# Substitutions in a nanobody against an HNH domain-containing protein

The target is an HNH domain-containing protein: MTFRNKKLLDIARGQACVMCGNQDDTVVAAHSNLLEHGKGRGLKAHDGMHAWLCYVCHTEYDQGNKMDKAERREYILTAICKTYMELWNKELIGVK

The starting nanobody, numbered sequentially along its chain: QVQLQESGGGLVQAGGSLRLSCAASGSTSGIVASGWYRQAPGKEREFVAAIIDSGNTKYADSVKGRFTISRDNAKNTVYLQMNSLKPEDTAVYYCAVHVYRRYMPIYWGQGTQVTVSS

The two are predicted to dock like this:
């Protein structure tokens, strides 16, 4: 049903935050909170719908009050697209 | 636009303490997080500690219980209290801030040397 791939998420460790550029050991695979990405009651979005975000950027996306709804949506969609580009550029994903 | 000035570094004996300060000036009203990073010779820069606007903090595992990050909003200054220092804490320590703008960019100070002798 919802796509899950632990190996894909684990790749985020040691990567740079795609939004602020910070490269440190706080970067994680942060899931989208958008319903169209599979977010539900107690369920995380599709594992492909994630972004490499450092602690600060991730916490502000998940729990911050600076961004309104439209800004938050733009933020995570941009971050997902940047992460997707990095995965391809680093040859970490491919087509069979 | 935001400018960061670190101070408080120096030479200290193992087991000792230092307090680092990072004063922010310029466009400081947009700061949403402040943090400390460090880089030892021949190693990559690593995360040490961060404090966000809500007051929540995060520490690297290697410094938990020994280092404390705090801030004084009236002075636009963030502090790192470093206790029980070890030789492996020797590094250049950098102050950094995230600013509320598109992508929440991070800005860096110039660094201050901390040397912990055996």
């Amino acid at each position: 049903m919802t796509f899950r791939n632990k190996k894909l998420l684990d790749i985020a460790r040691g990567q740079a935050c795609v939004m602020c550029g910070n490269q440190d050991d706080t970067v994680v695979a942060a899931h989208s909170n958008l319903l169209e990405h599979g977010k539900g009651r107690g369920l995380k979005a599709h594992d492909g719908m994630h972004a490499w975000l450092c602690y600060v950027c991730h916490t502000e996306y998940d729990q911050g009050n600076k961004m309104d709804k439209a800004e938050r949506r733009e933020y995570i969609l941009t971050a997902i697209c940047k992460t997707y580009m990095e995965l391809w550029n680093k040859e970490l994903i491919g087509v069979k | 636009q935001v400018q960061l000035q670190e101070s408080g570094g120096g030479l200290v004996q193992a087991g000792g303490s230092l307090r680092l300060s990072c004063a922010a000036s310029g466009s400081t009203s947009g700061i949403v997080a402040s943090g400390w990073y460090r880089q030892a010779p021949g190693k990559e820069r690593e995360f040490v500690a961060a404090i966000i606007d809500s007051g929540n903090t995060k520490y690297a595992d290697s410094v938990k219980g020994r280092f404390t990050i705090s801030r004084d909003n009236a002075k636009n200054t963030v502090y790192l209290q470093m206790n029980s220092l070890k030789p492996e804490d020797t590094a250049v320590y950098y102050c950094a801030v995230h600013v509320y703008r598109r992508y929440m960019p991070i800005y860096w100070g110039q660094g201050t040397q901390v040397t912990v002798s055996s």

All structures and effects described here are computed predictions for the binding interface, not measurements.

## H98D

What happens when His98, in the nanobody's CDR3, becomes aspartate? Predicted binding is far weaker. The histidine rests against target Cys20 and Val56, and with aspartate the nanobody cannot be placed reliably. A short, charged side chain probably suits this nonpolar spot poorly. The starting design remains the parent, the design on which the next step builds.

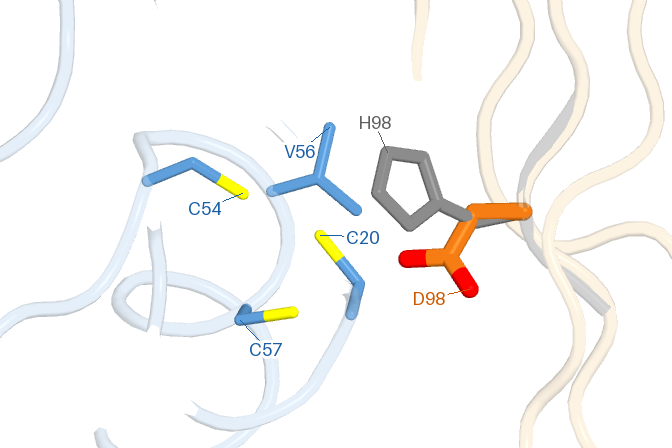
H98D laid onto the parent's pose, with the old side chain gray, the new one orange and target Cys20, Cys54, Val56 and Cys57 blue. In every panel, a dashed line is a polar contact in that particular model; the text goes by what most predictions agree on, which may be fewer bonds.

## D53Q

Does it matter if Asp53 in CDR2 becomes a neutral glutamine? Computed binding hardly moves, and the parent stays. A salt bridge to target Lys66 gives way to a glancing contact, while nanobody Trp108 picks up target Asn22. The bridge appears dispensable here.

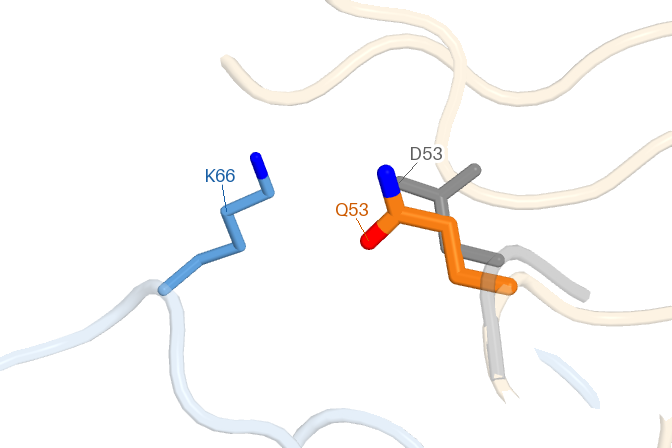
D53Q beside target Lys66.

## N56E/T57S

How do two neighboring CDR2 substitutions, N56E/T57S, fare together? The predicted effect is neutral, so neither is kept. Asn56 only brushes target Tyr55 and Gln63, whereas glutamate forms a hydrogen bond to Tyr55. Position 57 grazes that tyrosine either way. The new bond may do little more than replace one with water.

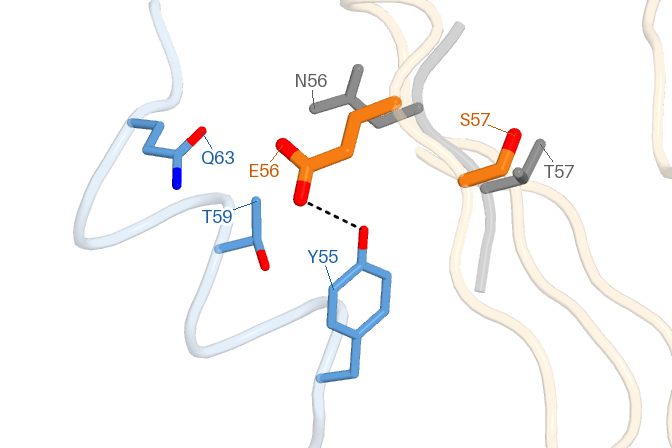
N56E/T57S with target Tyr55, Thr59 and Gln63.

## K58E

What does reversing a charge in CDR2 with K58E do? Computed binding goes down, and Lys58 stays. Lysine lies against target Thr26 and Tyr55, but glutamate keeps only Tyr55. Its shorter reach may be responsible, as may its charge, since Thr26 follows the target's acidic Asp24 and Asp25.

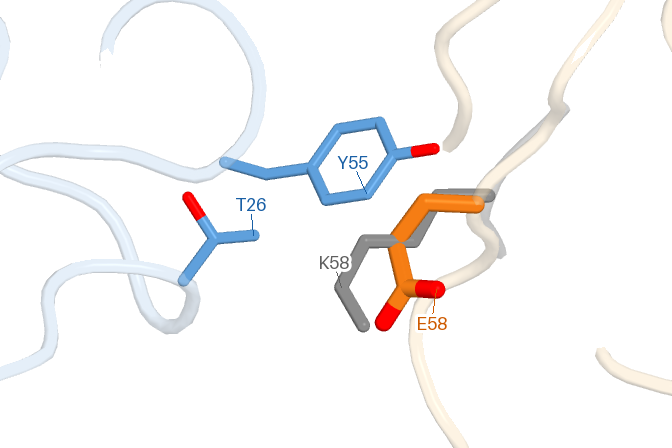
K58E with target Thr26 and Tyr55.

## Y100F

What if Y100F removes the hydroxyl from this CDR3 tyrosine? The modelled interaction is about as strong as before, and the parent is retained. Hydrogen bonds to target Glu71 and the backbone of Lys66 disappear, but the ring still lies on Lys66 and adds Met67. This suggests that the ring matters more than its hydroxyl.

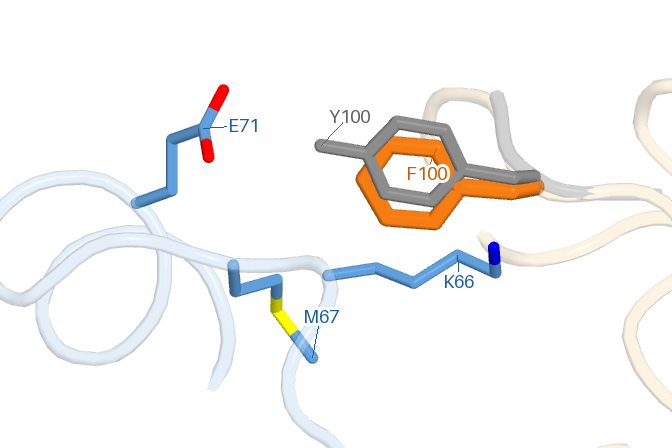
Y100F with target Lys66, Met67 and Glu71.

## I106E

How does the complex respond to I106E in CDR3? The predicted effect is strongly negative, so the substitution is dropped. Isoleucine sits against target Asn22, while the glutamate variant has no dependable binding pose. Losing a nonpolar surface and bringing an acid toward the target's Asp24 and Asp25 could both contribute.

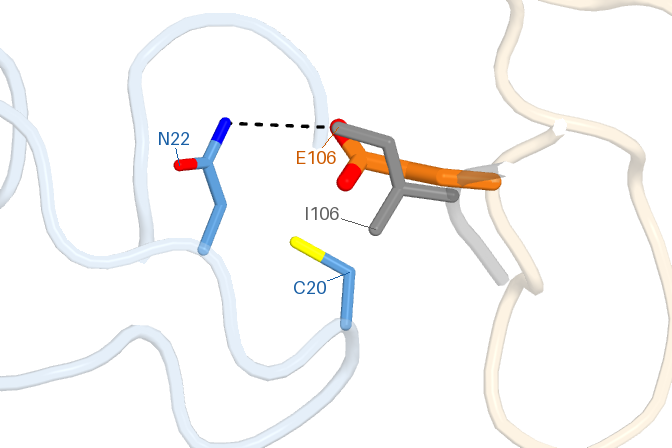
I106E with target Cys20 and Asn22.

## P105R

What follows when Pro105 in CDR3 becomes arginine? Predicted binding is stronger, and this variant becomes the parent. Neither residue touches the target consistently. Elsewhere, nanobody Trp108 gains target Asn22, nanobody Tyr100 loses its hydrogen bonds to target Lys66 and Glu71, and nanobody Tyr103 leaves target Met19. These contacts do not explain the gain, though removing proline may let the loop settle differently.

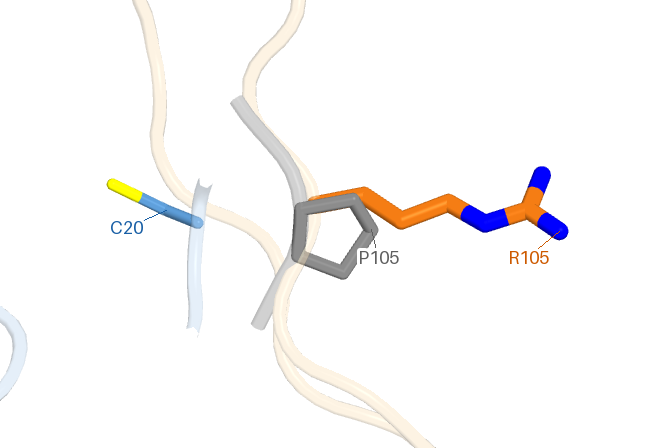
P105R with target Cys20.

## T57I

Does a more hydrophobic side chain in CDR2, T57I, make a difference? Computed binding stays level, and Thr57 is retained. Both residues merely skim target Tyr55. Nanobody Ile52 gains target Val56, and nanobody Asn56 meets target Thr59 and hydrogen-bonds to Gln63, all without evident benefit.

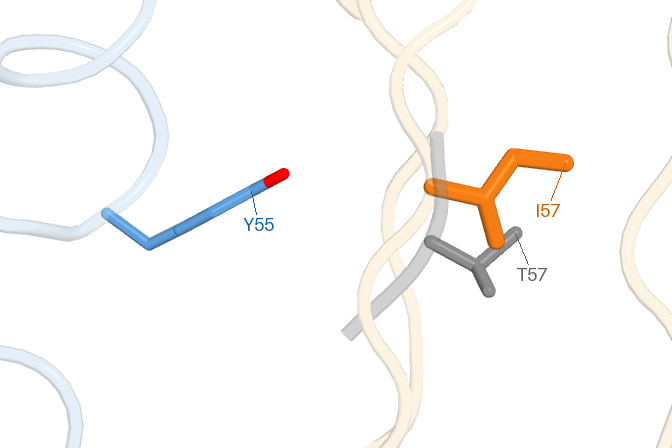
T57I beside target Tyr55.

## D53E/K58S

What comes of pairing D53E with K58S in CDR2? The modelled interaction gets weaker, and the pair is set aside. Glu53 makes a salt bridge with target Lys66, which Asp53 scarcely reaches in this model of the parent. Ser58 keeps target Tyr55 but loses Thr26. That loss echoes K58E and points toward position 58, although the two substitutions are not separated.

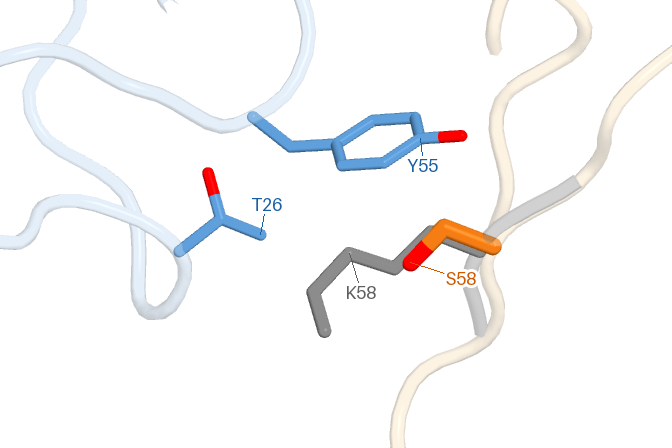
K58S with target Thr26 and Tyr55.

## N56I/K58Y

And if CDR2 receives isoleucine and tyrosine, as N56I/K58Y? This is computed to be highly unfavorable, so the parent stands. Ile56 presses more closely on target Gln63 than asparagine does, while Tyr58 holds target Tyr55 but not Thr26. Nanobody Phe47 also loses target Asp24, and nanobody Ile52 loses target Thr59. The pair seems to unsettle the surrounding interface, and neither substitution can be blamed alone.

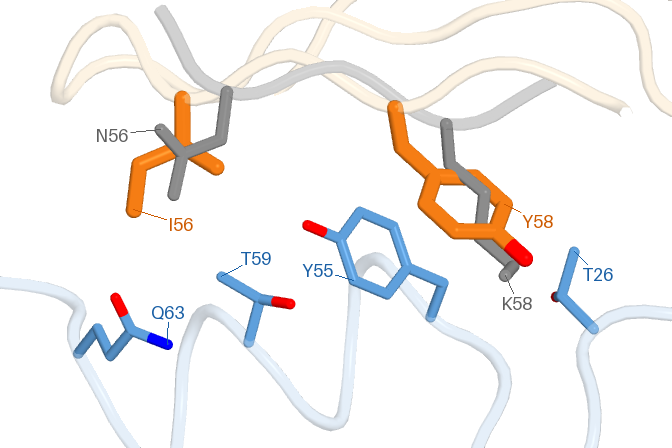
N56I/K58Y with target Thr26, Tyr55, Thr59 and Gln63.

## N56K

What does a positive charge in CDR2, from N56K, bring? Predicted binding is essentially unchanged, and Asn56 stays. Lysine replaces faint contacts with target Tyr55 and Gln63 by a hydrogen bond to Gln63. Once again, a new hydrogen bond from this position comes without a clear advantage.

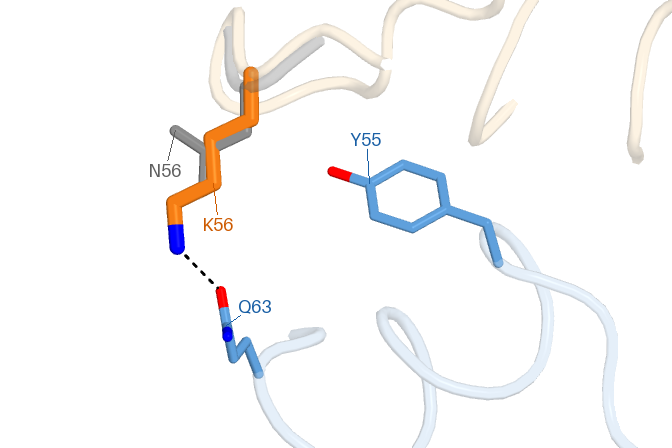
N56K with target Tyr55 and Gln63.

## Y100W/Y103I

What happens when two CDR3 tyrosines change together, in Y100W/Y103I? The predicted effect is positive, and both substitutions join P105R in the parent. Trp100 lies against target Lys66, Met67 and Tyr75, just as tyrosine does, and position 103 has no lasting contact before or after. The larger indole ring may cover the same patch more fully, but a contribution from Ile103 cannot be excluded.

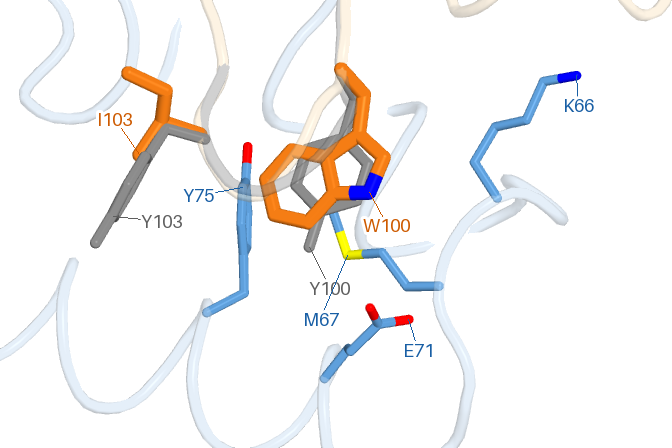
Y100W/Y103I with target Lys66, Met67, Glu71 and Tyr75.

## V32W

How does tryptophan fare in CDR1, as V32W? Computed binding drops sharply, and Val32 is kept. Valine touches target Glu60 and Lys66, and tryptophan extends this to Val56 and Met67. Nanobody Asp53 gains packing against Lys66, but in CDR3, Trp100 loses target Lys66 and Met104 loses target Glu60. The bulky ring appears to win its contacts by crowding its own neighbors.

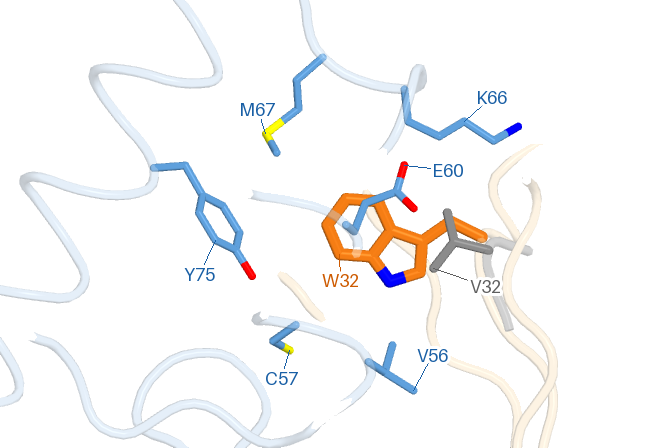
V32W with target Val56, Glu60, Lys66 and Met67 among the residues drawn.

## A33F

What about phenylalanine at the adjacent CDR1 position, A33F? The modelled interaction gets much weaker, so Ala33 remains. Its methyl group sits against target Val56, and with phenylalanine no reliable arrangement of the complex emerges. There is probably too little room for a ring.

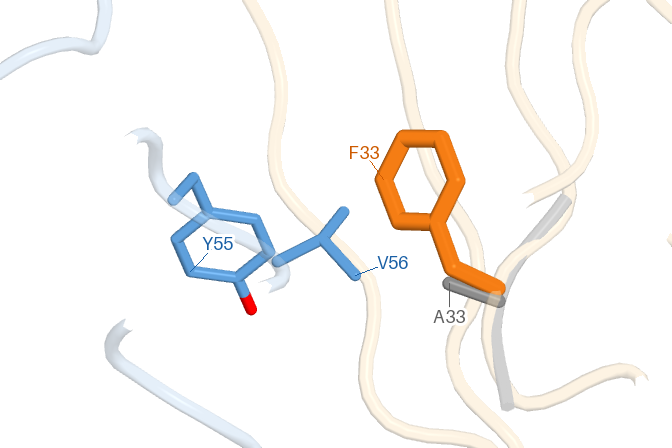
A33F with target Tyr55 and Val56.

## N56G

Does removing a CDR2 side chain altogether, with N56G, change anything? The predicted effect is negligible, and the parent carries on. Glycine keeps a faint contact with target Tyr55 and gives up the one with Gln63. Together with N56K and N56E/T57S, this suggests that position 56 contributes little.

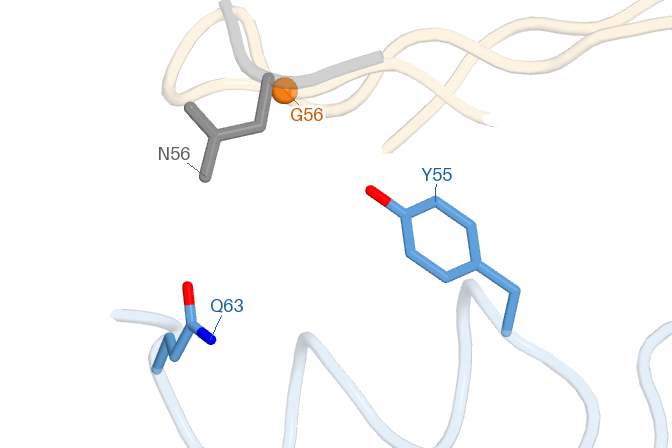
N56G with target Tyr55 and Gln63.

## V32K

What if Val32 in CDR1 becomes lysine? Predicted binding is much weaker, and valine stays. Lys32 forms a salt bridge with target Glu60, but it also puts its charge near target Lys66, which valine simply rests against. Lys66 loses its packing with nanobody Trp100 and its on-and-off salt bridge with nanobody Asp53. Repulsion and crowding plausibly outweigh the new ion pair.

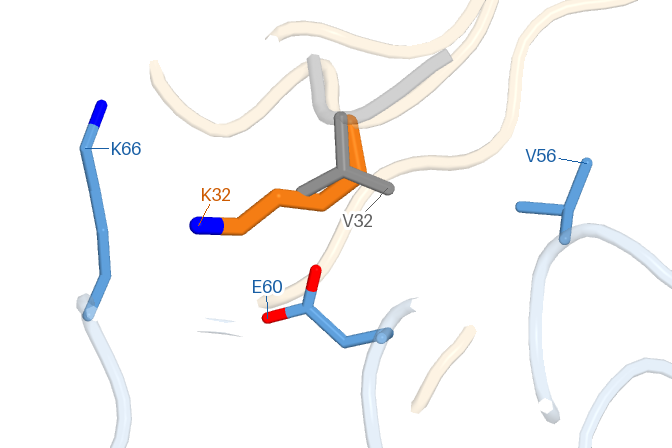
V32K with target Val56, Glu60 and Lys66.

## H98V

How does a small nonpolar residue do in CDR3, as H98V? The substitution is computed to be very unfavorable and is discarded. Valine keeps target Val56 but loses Cys20, where histidine spans both. Since aspartate also fares badly, charge cannot be the whole explanation at this position, and histidine's shape or reach probably matters.

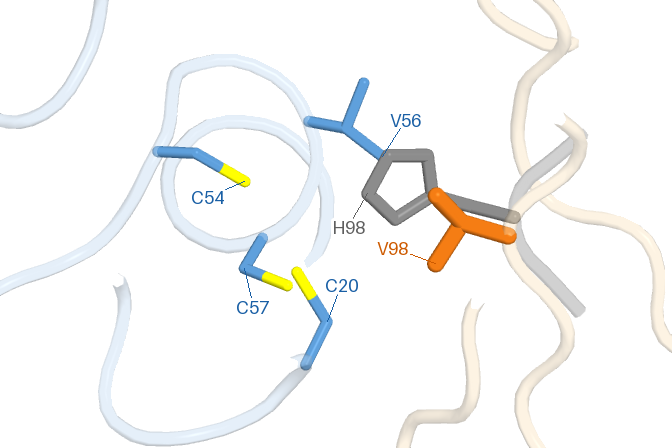
H98V with target Cys20, Cys54, Val56 and Cys57.

## K58M/H98M

What do methionines in CDR2 and CDR3, K58M/H98M, do? Computed binding falls steeply, and neither is adopted. In the parent, Lys58 meets target Thr26 and Tyr55, and His98 meets target Cys20 and Val56. The variant has no trustworthy pose to compare. Both positions appear sensitive in earlier steps, so either or both could be responsible.

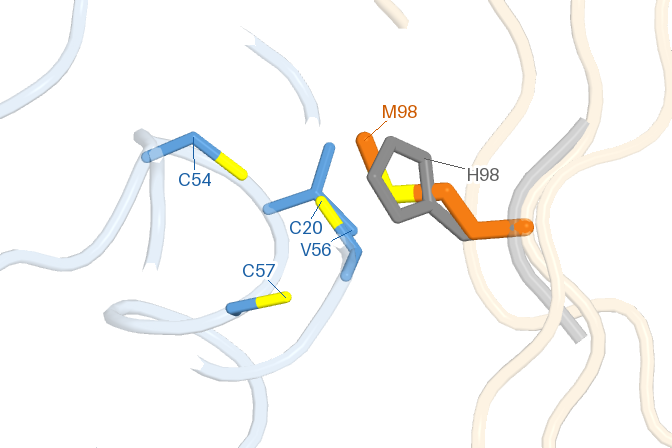
H98M laid onto the parent's pose, with target Cys20, Cys54, Val56 and Cys57.

## I52F

What does an aromatic ring in CDR2, from I52F, change? The modelled interaction gets stronger, and the substitution is kept. Isoleucine contacts target Tyr55 and Thr59, and phenylalanine adds Val56, probably covering this helical surface better.

The framework contacts shift too. Nanobody Arg45 now hydrogen-bonds to target Asn22, lies against Asp24 and forms a backbone-to-backbone hydrogen bond with Asp25. Meanwhile nanobody Tyr37 lets go of Asn22, and in CDR1, Val32 leaves target Lys66. Some of the gain may therefore come from a change in how the whole nanobody sits.

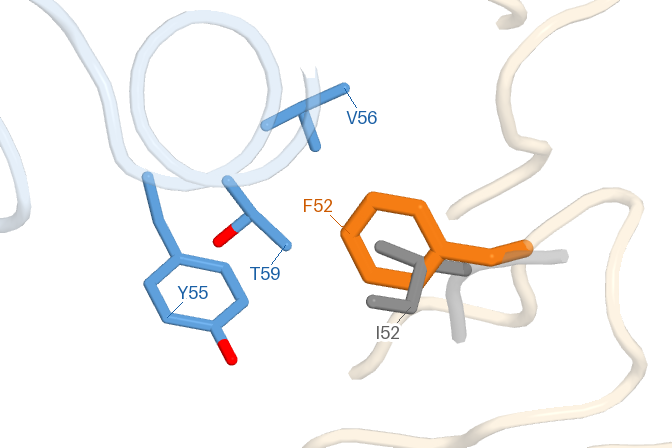
I52F with target Tyr55, Val56 and Thr59.

## I52F/Y100W/Y103I/P105R

The best design carries I52F/Y100W/Y103I/P105R. Its predicted binding is far stronger than that of the starting nanobody, and its interface is modelled with confidence.

Its sequence is: QVQLQESGGGLVQAGGSLRLSCAASGSTSGIVASGWYRQAPGKEREFVAAIFDSGNTKYADSVKGRFTISRDNAKNTVYLQMNSLKPEDTAVYYCAVHVWRRIMRIYWGQGTQVTVSS

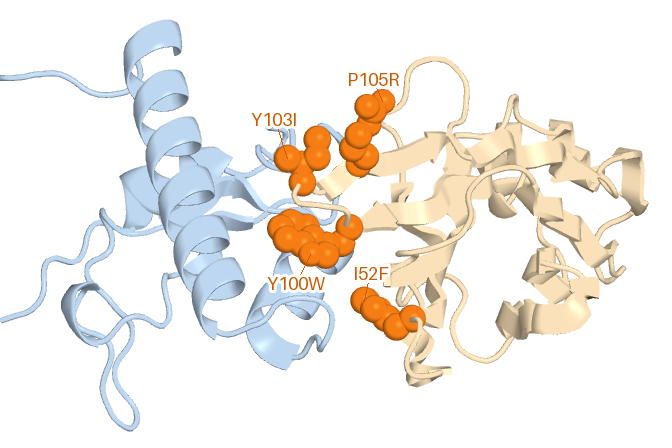
The whole final complex, with the target pale blue, the nanobody pale orange and the side chains of I52F/Y100W/Y103I/P105R as orange spheres.

## What this target wants from a binder

The predictions favor close, largely nonpolar packing on the target helix that carries Tyr55, Val56 and Thr59. On the nanobody, that means an aromatic ring at 52, a small residue at 33 and histidine at 98, which reaches both target Val56 and Cys20. They also favor an aromatic residue at nanobody position 100, against target Lys66, Met67 and Tyr75, although the gain with tryptophan is seen only alongside Y103I. Nanobody Met104 lies against target Met19, Cys57, Glu60 and Tyr75, but is never varied.

Around this core, the models prefer a compact valine at nanobody position 32, isoleucine over an acid at 106, and arginine over proline at 105, apparently for an indirect reason. Lysine is favored at 58, since every variant lacking it is predicted to bind more weakly, even though its contact with target Thr26 is absent from the final model. Nanobody positions 56 and 57 look tolerant, and 53 accepts glutamine.

The predictions argue against bulky rings at nanobody positions 32 and 33, lysine at 32 beside target Lys66, and acids at 58, 98 or 106. An added hydrogen bond or salt bridge does not by itself promise stronger computed binding, especially when it disturbs the packing around it.